Student: The target is a histidine kinase from Phyllobacteriaceae, or possibly one domain of it, and the binder is a 66-residue minibinder.

Target sequence: MKIDLGEVLDPFRRHVIDIKDALAHARYRYDGLDLILEAVSDSKVRGASQEIFAVAGEKMNVVDDMLDELYRQLSDVDRMLEAYASQRE

Starting design: SSESSLSADERAVYAILRKMLAKMEKQLLDIMAFVNKNKKNGGDLKKIAKLLKTLKKLLKKIMAKV

In silico complex, binder last:
Amino acid sequence: MKIDLGEVLDPFRRHVIDIKDALAHARYRYDGLDLILEAVSDSKVRGASQEIFAVAGEKMNVVDDMLDELYRQLSDVDRMLEAYASQRE
Amino acid sequence: SSESSLSADERAVYAILRKMLAKMEKQLLDIMAFVNKNKKNGGDLKKIAKLLKTLKKLLKKIMAKV
Repeated sequence: MKIDLGEVLDPFRRHVIDIKDALAHARYRYDGLDLILEAVSDSKVRGASQEIFAVAGEKMNVVDDMLDELYRQLSDVDRMLEAYASQRE
Repeated sequence: SSESSLSADERAVYAILRKMLAKMEKQLLDIMAFVNKNKKNGGDLKKIAKLLKTLKKLLKKIMAKV
């Protein structure tokens, strides 16, 4: 097969994984902050802070889901190249 | 095709690959737009925005080979 994208696809795939890892790390930080907020006695301060963290968590989940879709599209490229190589043999 | 089947086959594969890569670019641009819109309100999304710029650069390198 003359189409060889492995040299450039591997760094792209790796960087998608690195971004997902960064999101997971940030998510753990927000989980820790949520536990701290449960100890805050002022219910008004606690409620407002919890809402901010819930919104941030939701946005990170949306980004993670969109990255999963991007990764699936990358896998489709891999399968297409594999199928083409098999047909030419 | 009017040419050899090998040449026509290669053009067909490149056309499909370009279409798939264009779809990936659209998804990446949508991710970047969402992150940039929400980076003030999204905690570490500012850091993610920087990483996405590098990812876009890598995608451009892939598209340039096709």

How does the design sit?

Tutor: Its two helices lie against a largely helical surface. The first runs along target residues K59 to Y84, while the second follows target residues L5 to R29. The structures are predictions, and every change in binding is a model's assessment of them, not a measurement. Each round mutates the template, meaning the best design so far.

Student: Round 1 is V35→S + L52→P. What happens?

Tutor: V35 rests on target V63, and L52 on target I19. The variant ranks far lower, and the model cannot place it reliably. Proline probably disrupts the second helix, though serine also gives up a nonpolar contact.

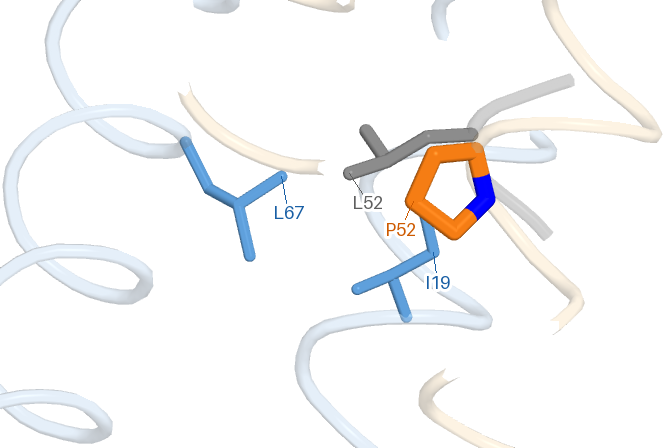
L52→P beside target I19 and L67, with the old side chain gray, the new one orange and target residues blue. Throughout, dashed lines are the polar contacts of just the one model drawn; the text counts only contacts that most of the models share.

Student: And round 2, L45→I + V66→I?

Tutor: L45 grazes target L23, K59, M60 and V63, while the terminal V66 meets target L5. The pair is predicted to be strongly deleterious, leaving no dependable arrangement. The contacts don't explain so large an effect from such conservative mutations.

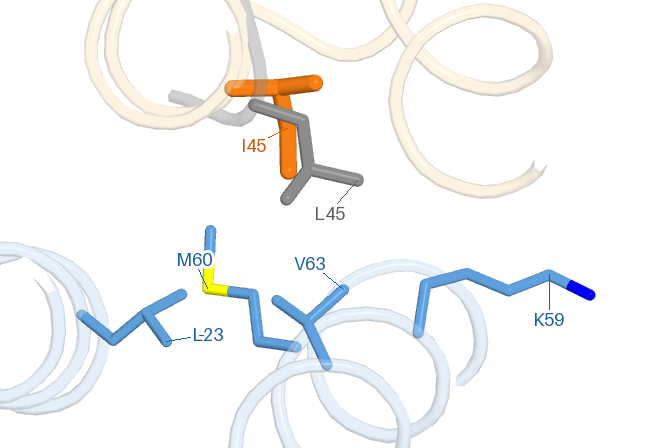
L45→I overlaid on the template complex, near target L23, K59, M60 and V63.

Student: What about I16→M + L17→V in round 3?

Tutor: Both original residues touch target M80, and L17 also reaches target L5 and V77. This is a poorer predicted binder, with uncertain placement. Valine may be too short to replace leucine, but neither mutation is tested alone.

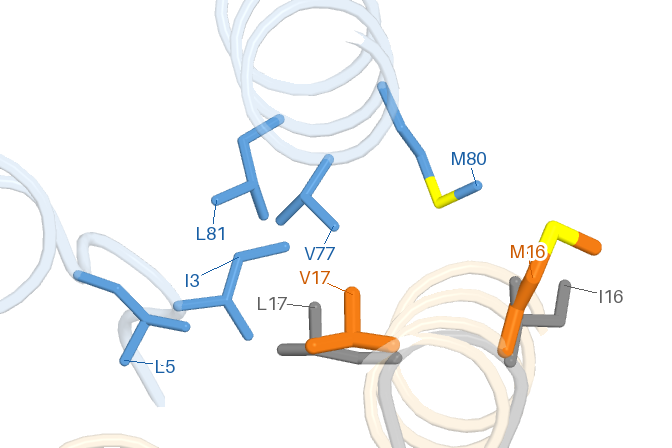
I16→M + L17→V among target I3, L5, V77, M80 and L81.

Student: Round 4 brings S2→E + F34→V.

Tutor: S2 has no lasting contact, whereas F34 lies across target K59, V62 and V63. The variant is much less likely to bind, by the model, and its interface is unresolved. Losing the broad aromatic ring seems the likelier cause.

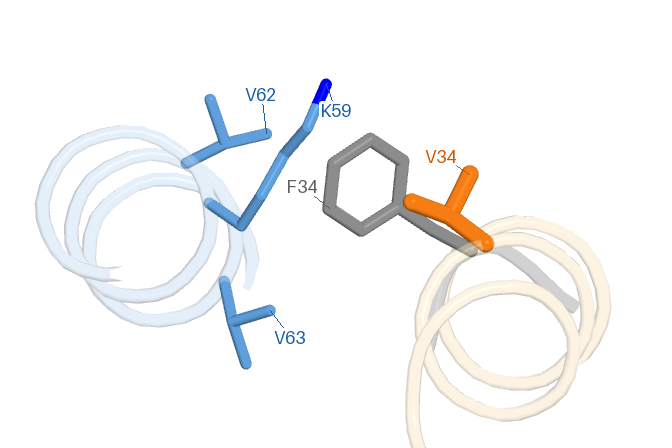
F34→V overlaid on the template complex, facing target K59, V62 and V63.

Student: How does L55→V fare in round 5?

Tutor: L55 nestles among target F12, H15, V16 and I19. The mutation is predicted to be very harmful, with no reliable fit. Valine is shorter and branches next to the backbone, so it probably fills this hollow poorly and suits the helix less.

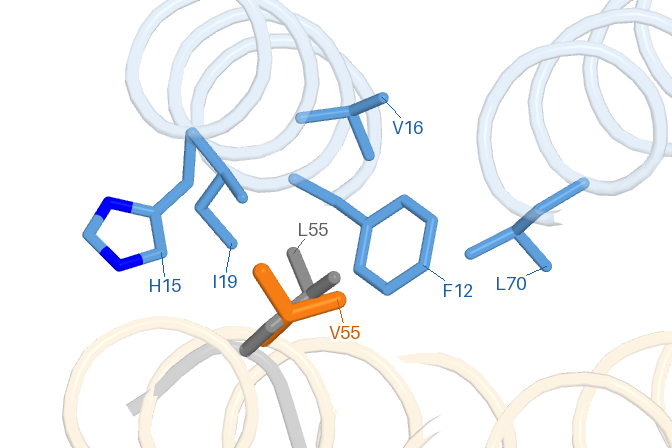
L55→V overlaid on the template complex, among target F12, H15, V16 and I19.

Student: Round 6 is L51→K + K65→A.

Tutor: L51 touches target I19 and makes a backbone hydrogen bond to target H15. K65 leans on target L5 and V8. The variant ranks lower, and its contacts are uncertain. Alanine may sacrifice the packing of lysine's long chain, though either mutation could contribute.

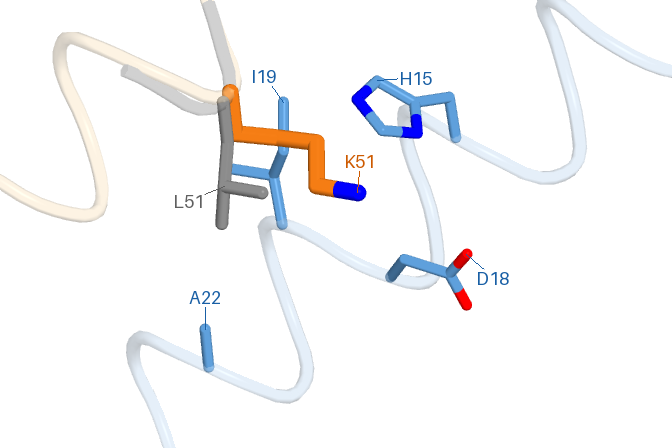
L51→K overlaid on the template complex, near target H15, D18, I19 and A22.

Student: What does M24→I + D30→K do in round 7?

Tutor: M24 reaches target F12, L70, Q73 and L74, with a backbone hydrogen bond to that glutamine. D30 only brushes target M66. The result is a much poorer predicted binder that lacks a convincing placement. Isoleucine's stiffer shape or the charge reversal could be responsible.

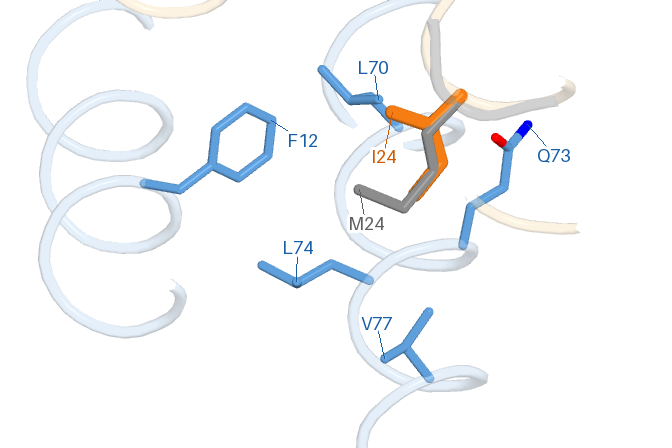
M24→I overlaid on the template complex, among target F12, L70, Q73 and L74.

Student: Round 8 combines I16→K + L55→V.

Tutor: I16 covers target M80, and L55 sits between target F12, H15, V16 and I19. The pair is predicted to be deleterious, with no trustworthy geometry. Valine is the likely cause, given round 5, although the milder drop here is unexplained.

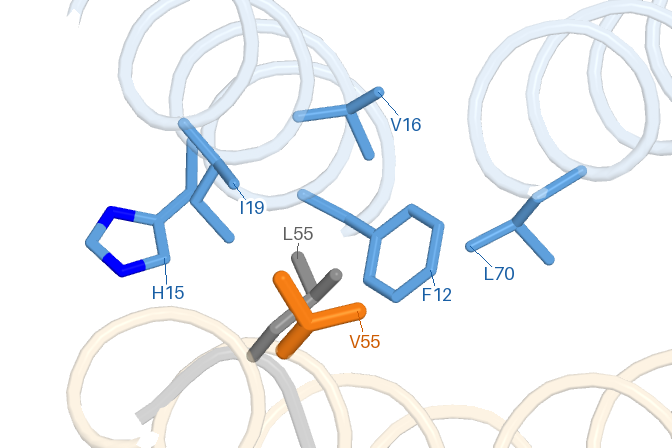
L55→V superimposed on the template complex, with target F12, H15, V16, I19 and L70.

Student: And K23→M + I62→K in round 9?

Tutor: K23 meets target Q73, and I62 contacts target V8, L9 and F12. The variant is less likely to bind, by the model, and has no clear seating. Putting a charge against that greasy patch is plausibly costly, though the methionine's effect is unknown.

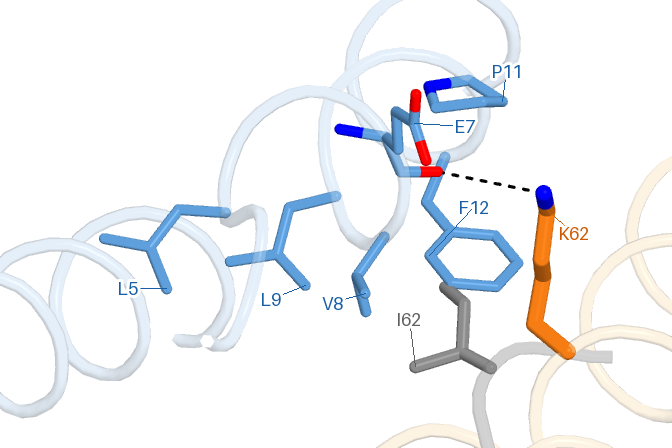
I62→K near target V8, L9, P11 and F12.

Student: Round 10 is D9→E + M24→N.

Tutor: D9 just skims target Y84, while M24 lies against target F12, L70, Q73 and L74. The variant ranks far higher and becomes the template. E9 now rests on target Y84 and forms a salt bridge with target R88, whereas N24 makes only faint contacts. Binder E10 also picks up target M1, and binder Q27 gains target Q73. Glutamate's extra reach is an appealing explanation, but the two mutations are not separated.

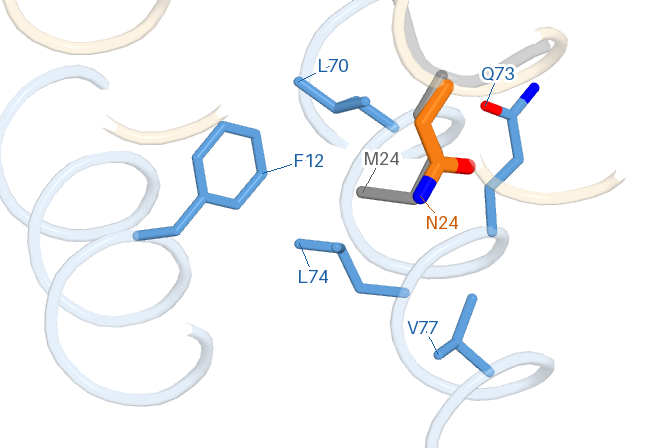
M24→N among target F12, L70, Q73, L74 and V77.

Student: What comes of L51→W + L55→Y in round 11?

Tutor: Both leucines touch target H15 and I19, with L55 also meeting target F12 and V16. The pair is predicted to be highly harmful, and no reliable complex emerges. Two large rings a helical turn apart may crowd this surface.

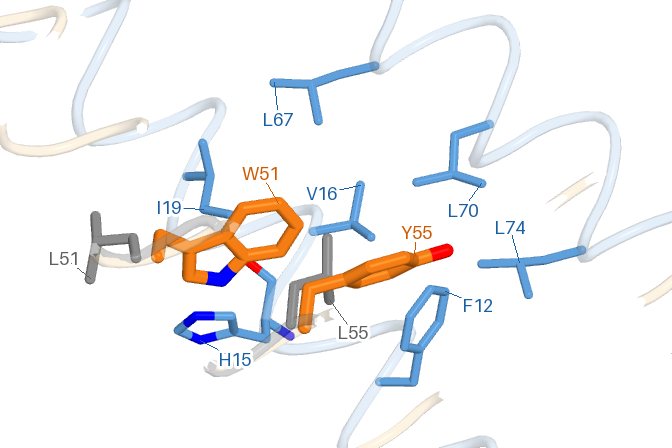
L51→W + L55→Y overlaid on the template complex, near target F12, H15, V16 and I19.

Student: Round 12 has I16→V + L17→W.

Tutor: I16 contacts target M80, and in this template L17 touches target I3, L5, M80 and L81. The variant ranks much lower, with its position in doubt. Tryptophan may be too bulky, and valine may weaken the helix.

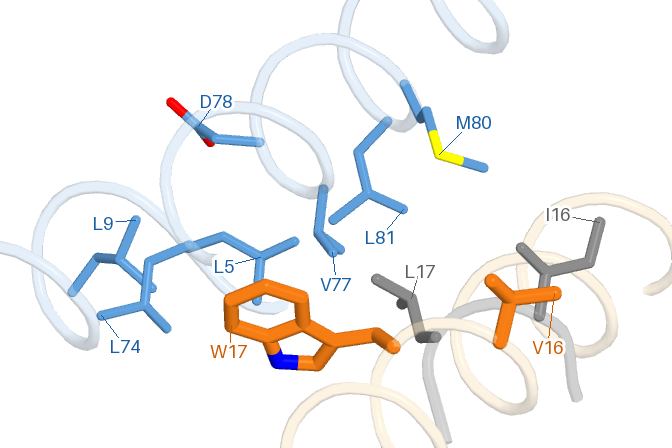
I16→V + L17→W near target L5, V77, M80 and L81.

Student: What about G42→N in round 13?

Tutor: G42 sits in the loop between the helices, without a steady target partner. The mutation is predicted to be beneficial and joins the template. N42 only grazes target Y30, A56 and M60, but binder D44 gains target M60, binder L45 gains target K59, and binder N24 settles onto target L70. Binder L17 and Q27 lose some contacts. The benefit may come from a shift in seating more than from asparagine's own contacts.

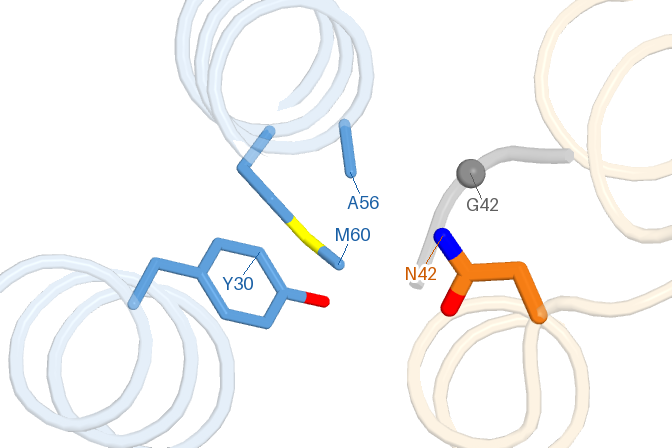
G42→N near target Y30, A56 and M60, with the earlier binder overlaid on the new complex.

Student: Round 14 is L55→R.

Tutor: L55 still occupies the hollow formed by target F12, H15, V16 and I19. The variant is far less likely to bind, by the model. R55 hydrogen-bonds to the backbone of target F12 and touches target F12, V16 and L70. However, binder D44 and L51 lose their hydrogen bonds to target Y30 and H15, respectively. The new bond probably cannot repay the cost of placing a charge in nonpolar surroundings.

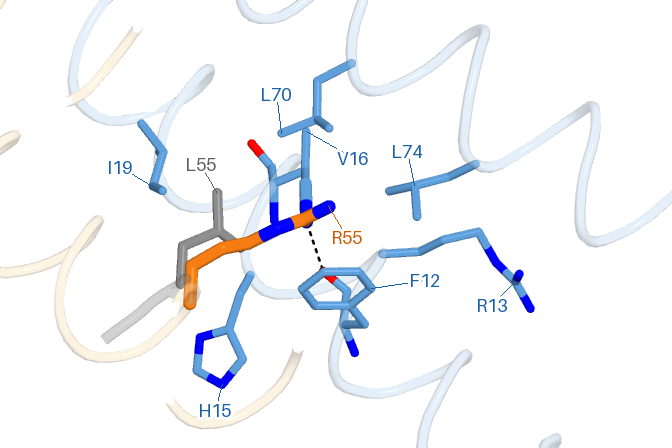
L55→R among target F12, H15, V16, I19 and L70.

Student: And round 15, N24→M + L51→K?

Tutor: N24 touches target L70. L51 lies on target H15 and I19, with its backbone hydrogen bond to the histidine. This is a better predicted binder, and both mutations enter the template. The restored M24 spans target F12, L70, Q73 and L74. K51 keeps the hydrogen bond and the contact with target I19, and adds a salt bridge to target D18. Fuller packing and charge pairing could both help. K51 also appears in round 6, so that drop may reflect K65→A or the different template.

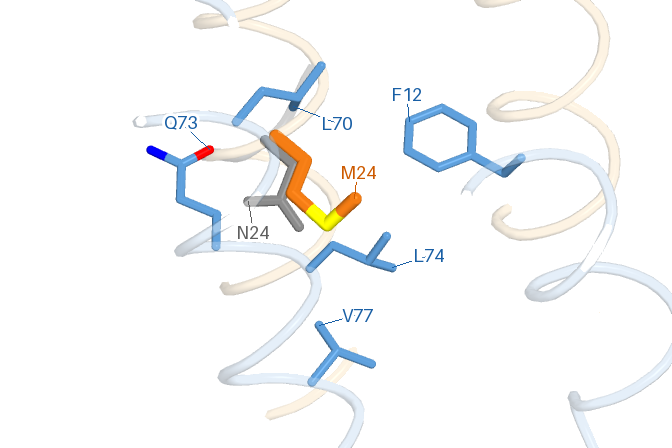
N24→M among target F12, L70, Q73, L74 and V77.

Student: Round 16 brings S5→E + Y14→R.

Tutor: S5 has no persistent contact, and Y14 rests on target I3. The pair is predicted to be neutral, so the template stays. E5 remains free and R14 still meets target I3, although binder K65 loses a salt bridge to target E7. Arginine's long chain may stand in for the ring.

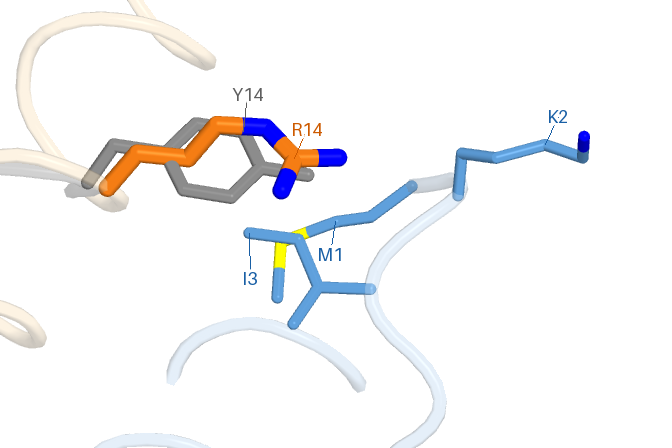
Y14→R beside target M1, K2 and I3.

Student: How about Y14→V + Q27→K in round 17?

Tutor: Y14 touches target I3. Q27 lies against target E69 and L70 and hydrogen-bonds to the backbone of target M66. The pair is predicted to be harmless but brings no gain and is not kept. V14 only skims target M1 and I3, and K27 contacts target M66, E69 and L70 without the hydrogen bond. Neither the ring nor that bond appears essential.

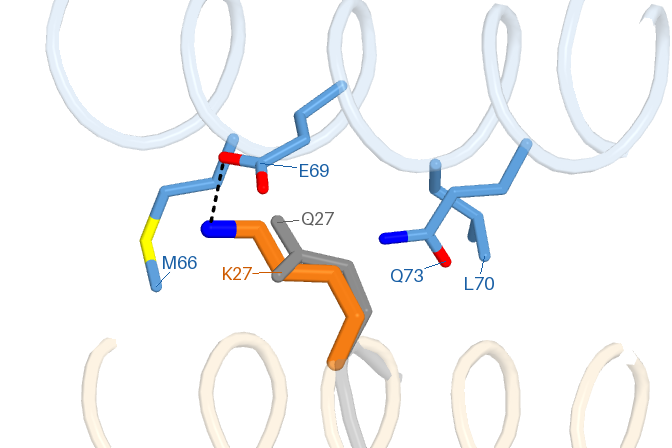
Q27→K near target M66, E69, L70 and Q73.

Student: Round 18 is L55→I.

Tutor: The leucine again starts among target F12, H15, V16 and I19. The variant ranks far lower and cannot be placed with confidence. Isoleucine matches leucine in size and greasiness, so the position of its branch probably matters, either for fit or for the helix.

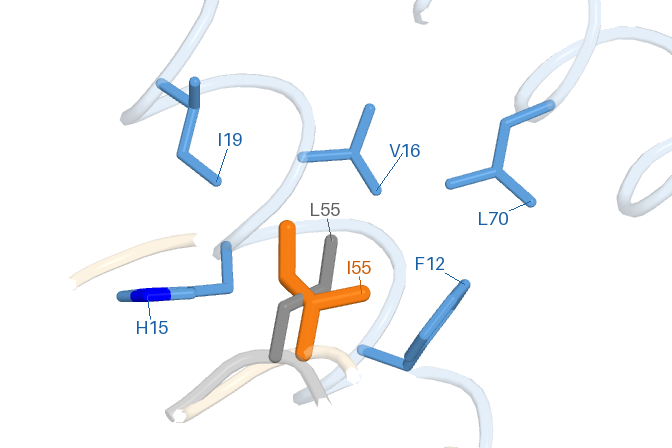
L55→I overlaid on the template complex, among target F12, H15, V16 and I19.

Student: Which design comes out best overall?

Tutor: The template from round 15, which carries D9→E + G42→N + L51→K relative to the start. It is a far better predicted binder than the starting design, and its interface is modelled with confidence.

Final design: SSESSLSAEERAVYAILRKMLAKMEKQLLDIMAFVNKNKKNNGDLKKIAKKLKTLKKLLKKIMAKV

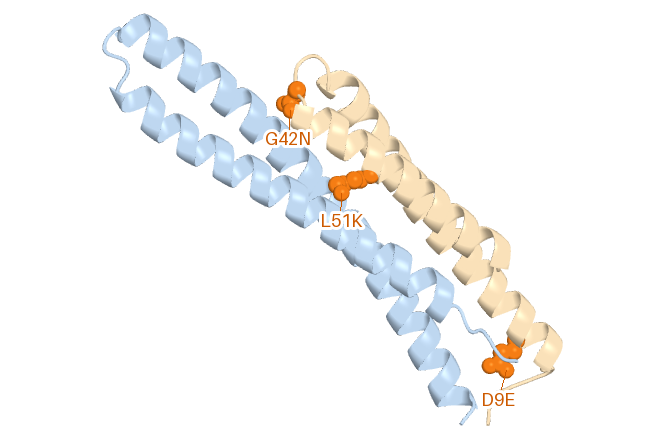
The final complex, with the target pale blue, the binder pale orange and side chains that differ from the start as orange spheres.

Student: So what does this target want from a binder?

Tutor: The predictions favor a closely fitted nonpolar core. The clearest case is leucine at binder position 55, against target F12, H15, V16 and I19, where valine, isoleucine and arginine each rank far lower alone. Paired mutations suggest, less firmly, keeping binder L17 on target M80, binder M24 near target L70 and L74, binder F34 over target V62 and V63, and binder I62 against target V8, L9 and F12.

Around that core, the favored design has long charged side chains, with binder E9 reaching target R88 and binder K51 reaching target D18, though neither is tested alone. Asparagine is preferred to glycine at binder position 42, while positions 14 and 27 seem tolerant. The predictions argue against shortening core side chains, replacing them with large rings or charges, and putting proline within a helix.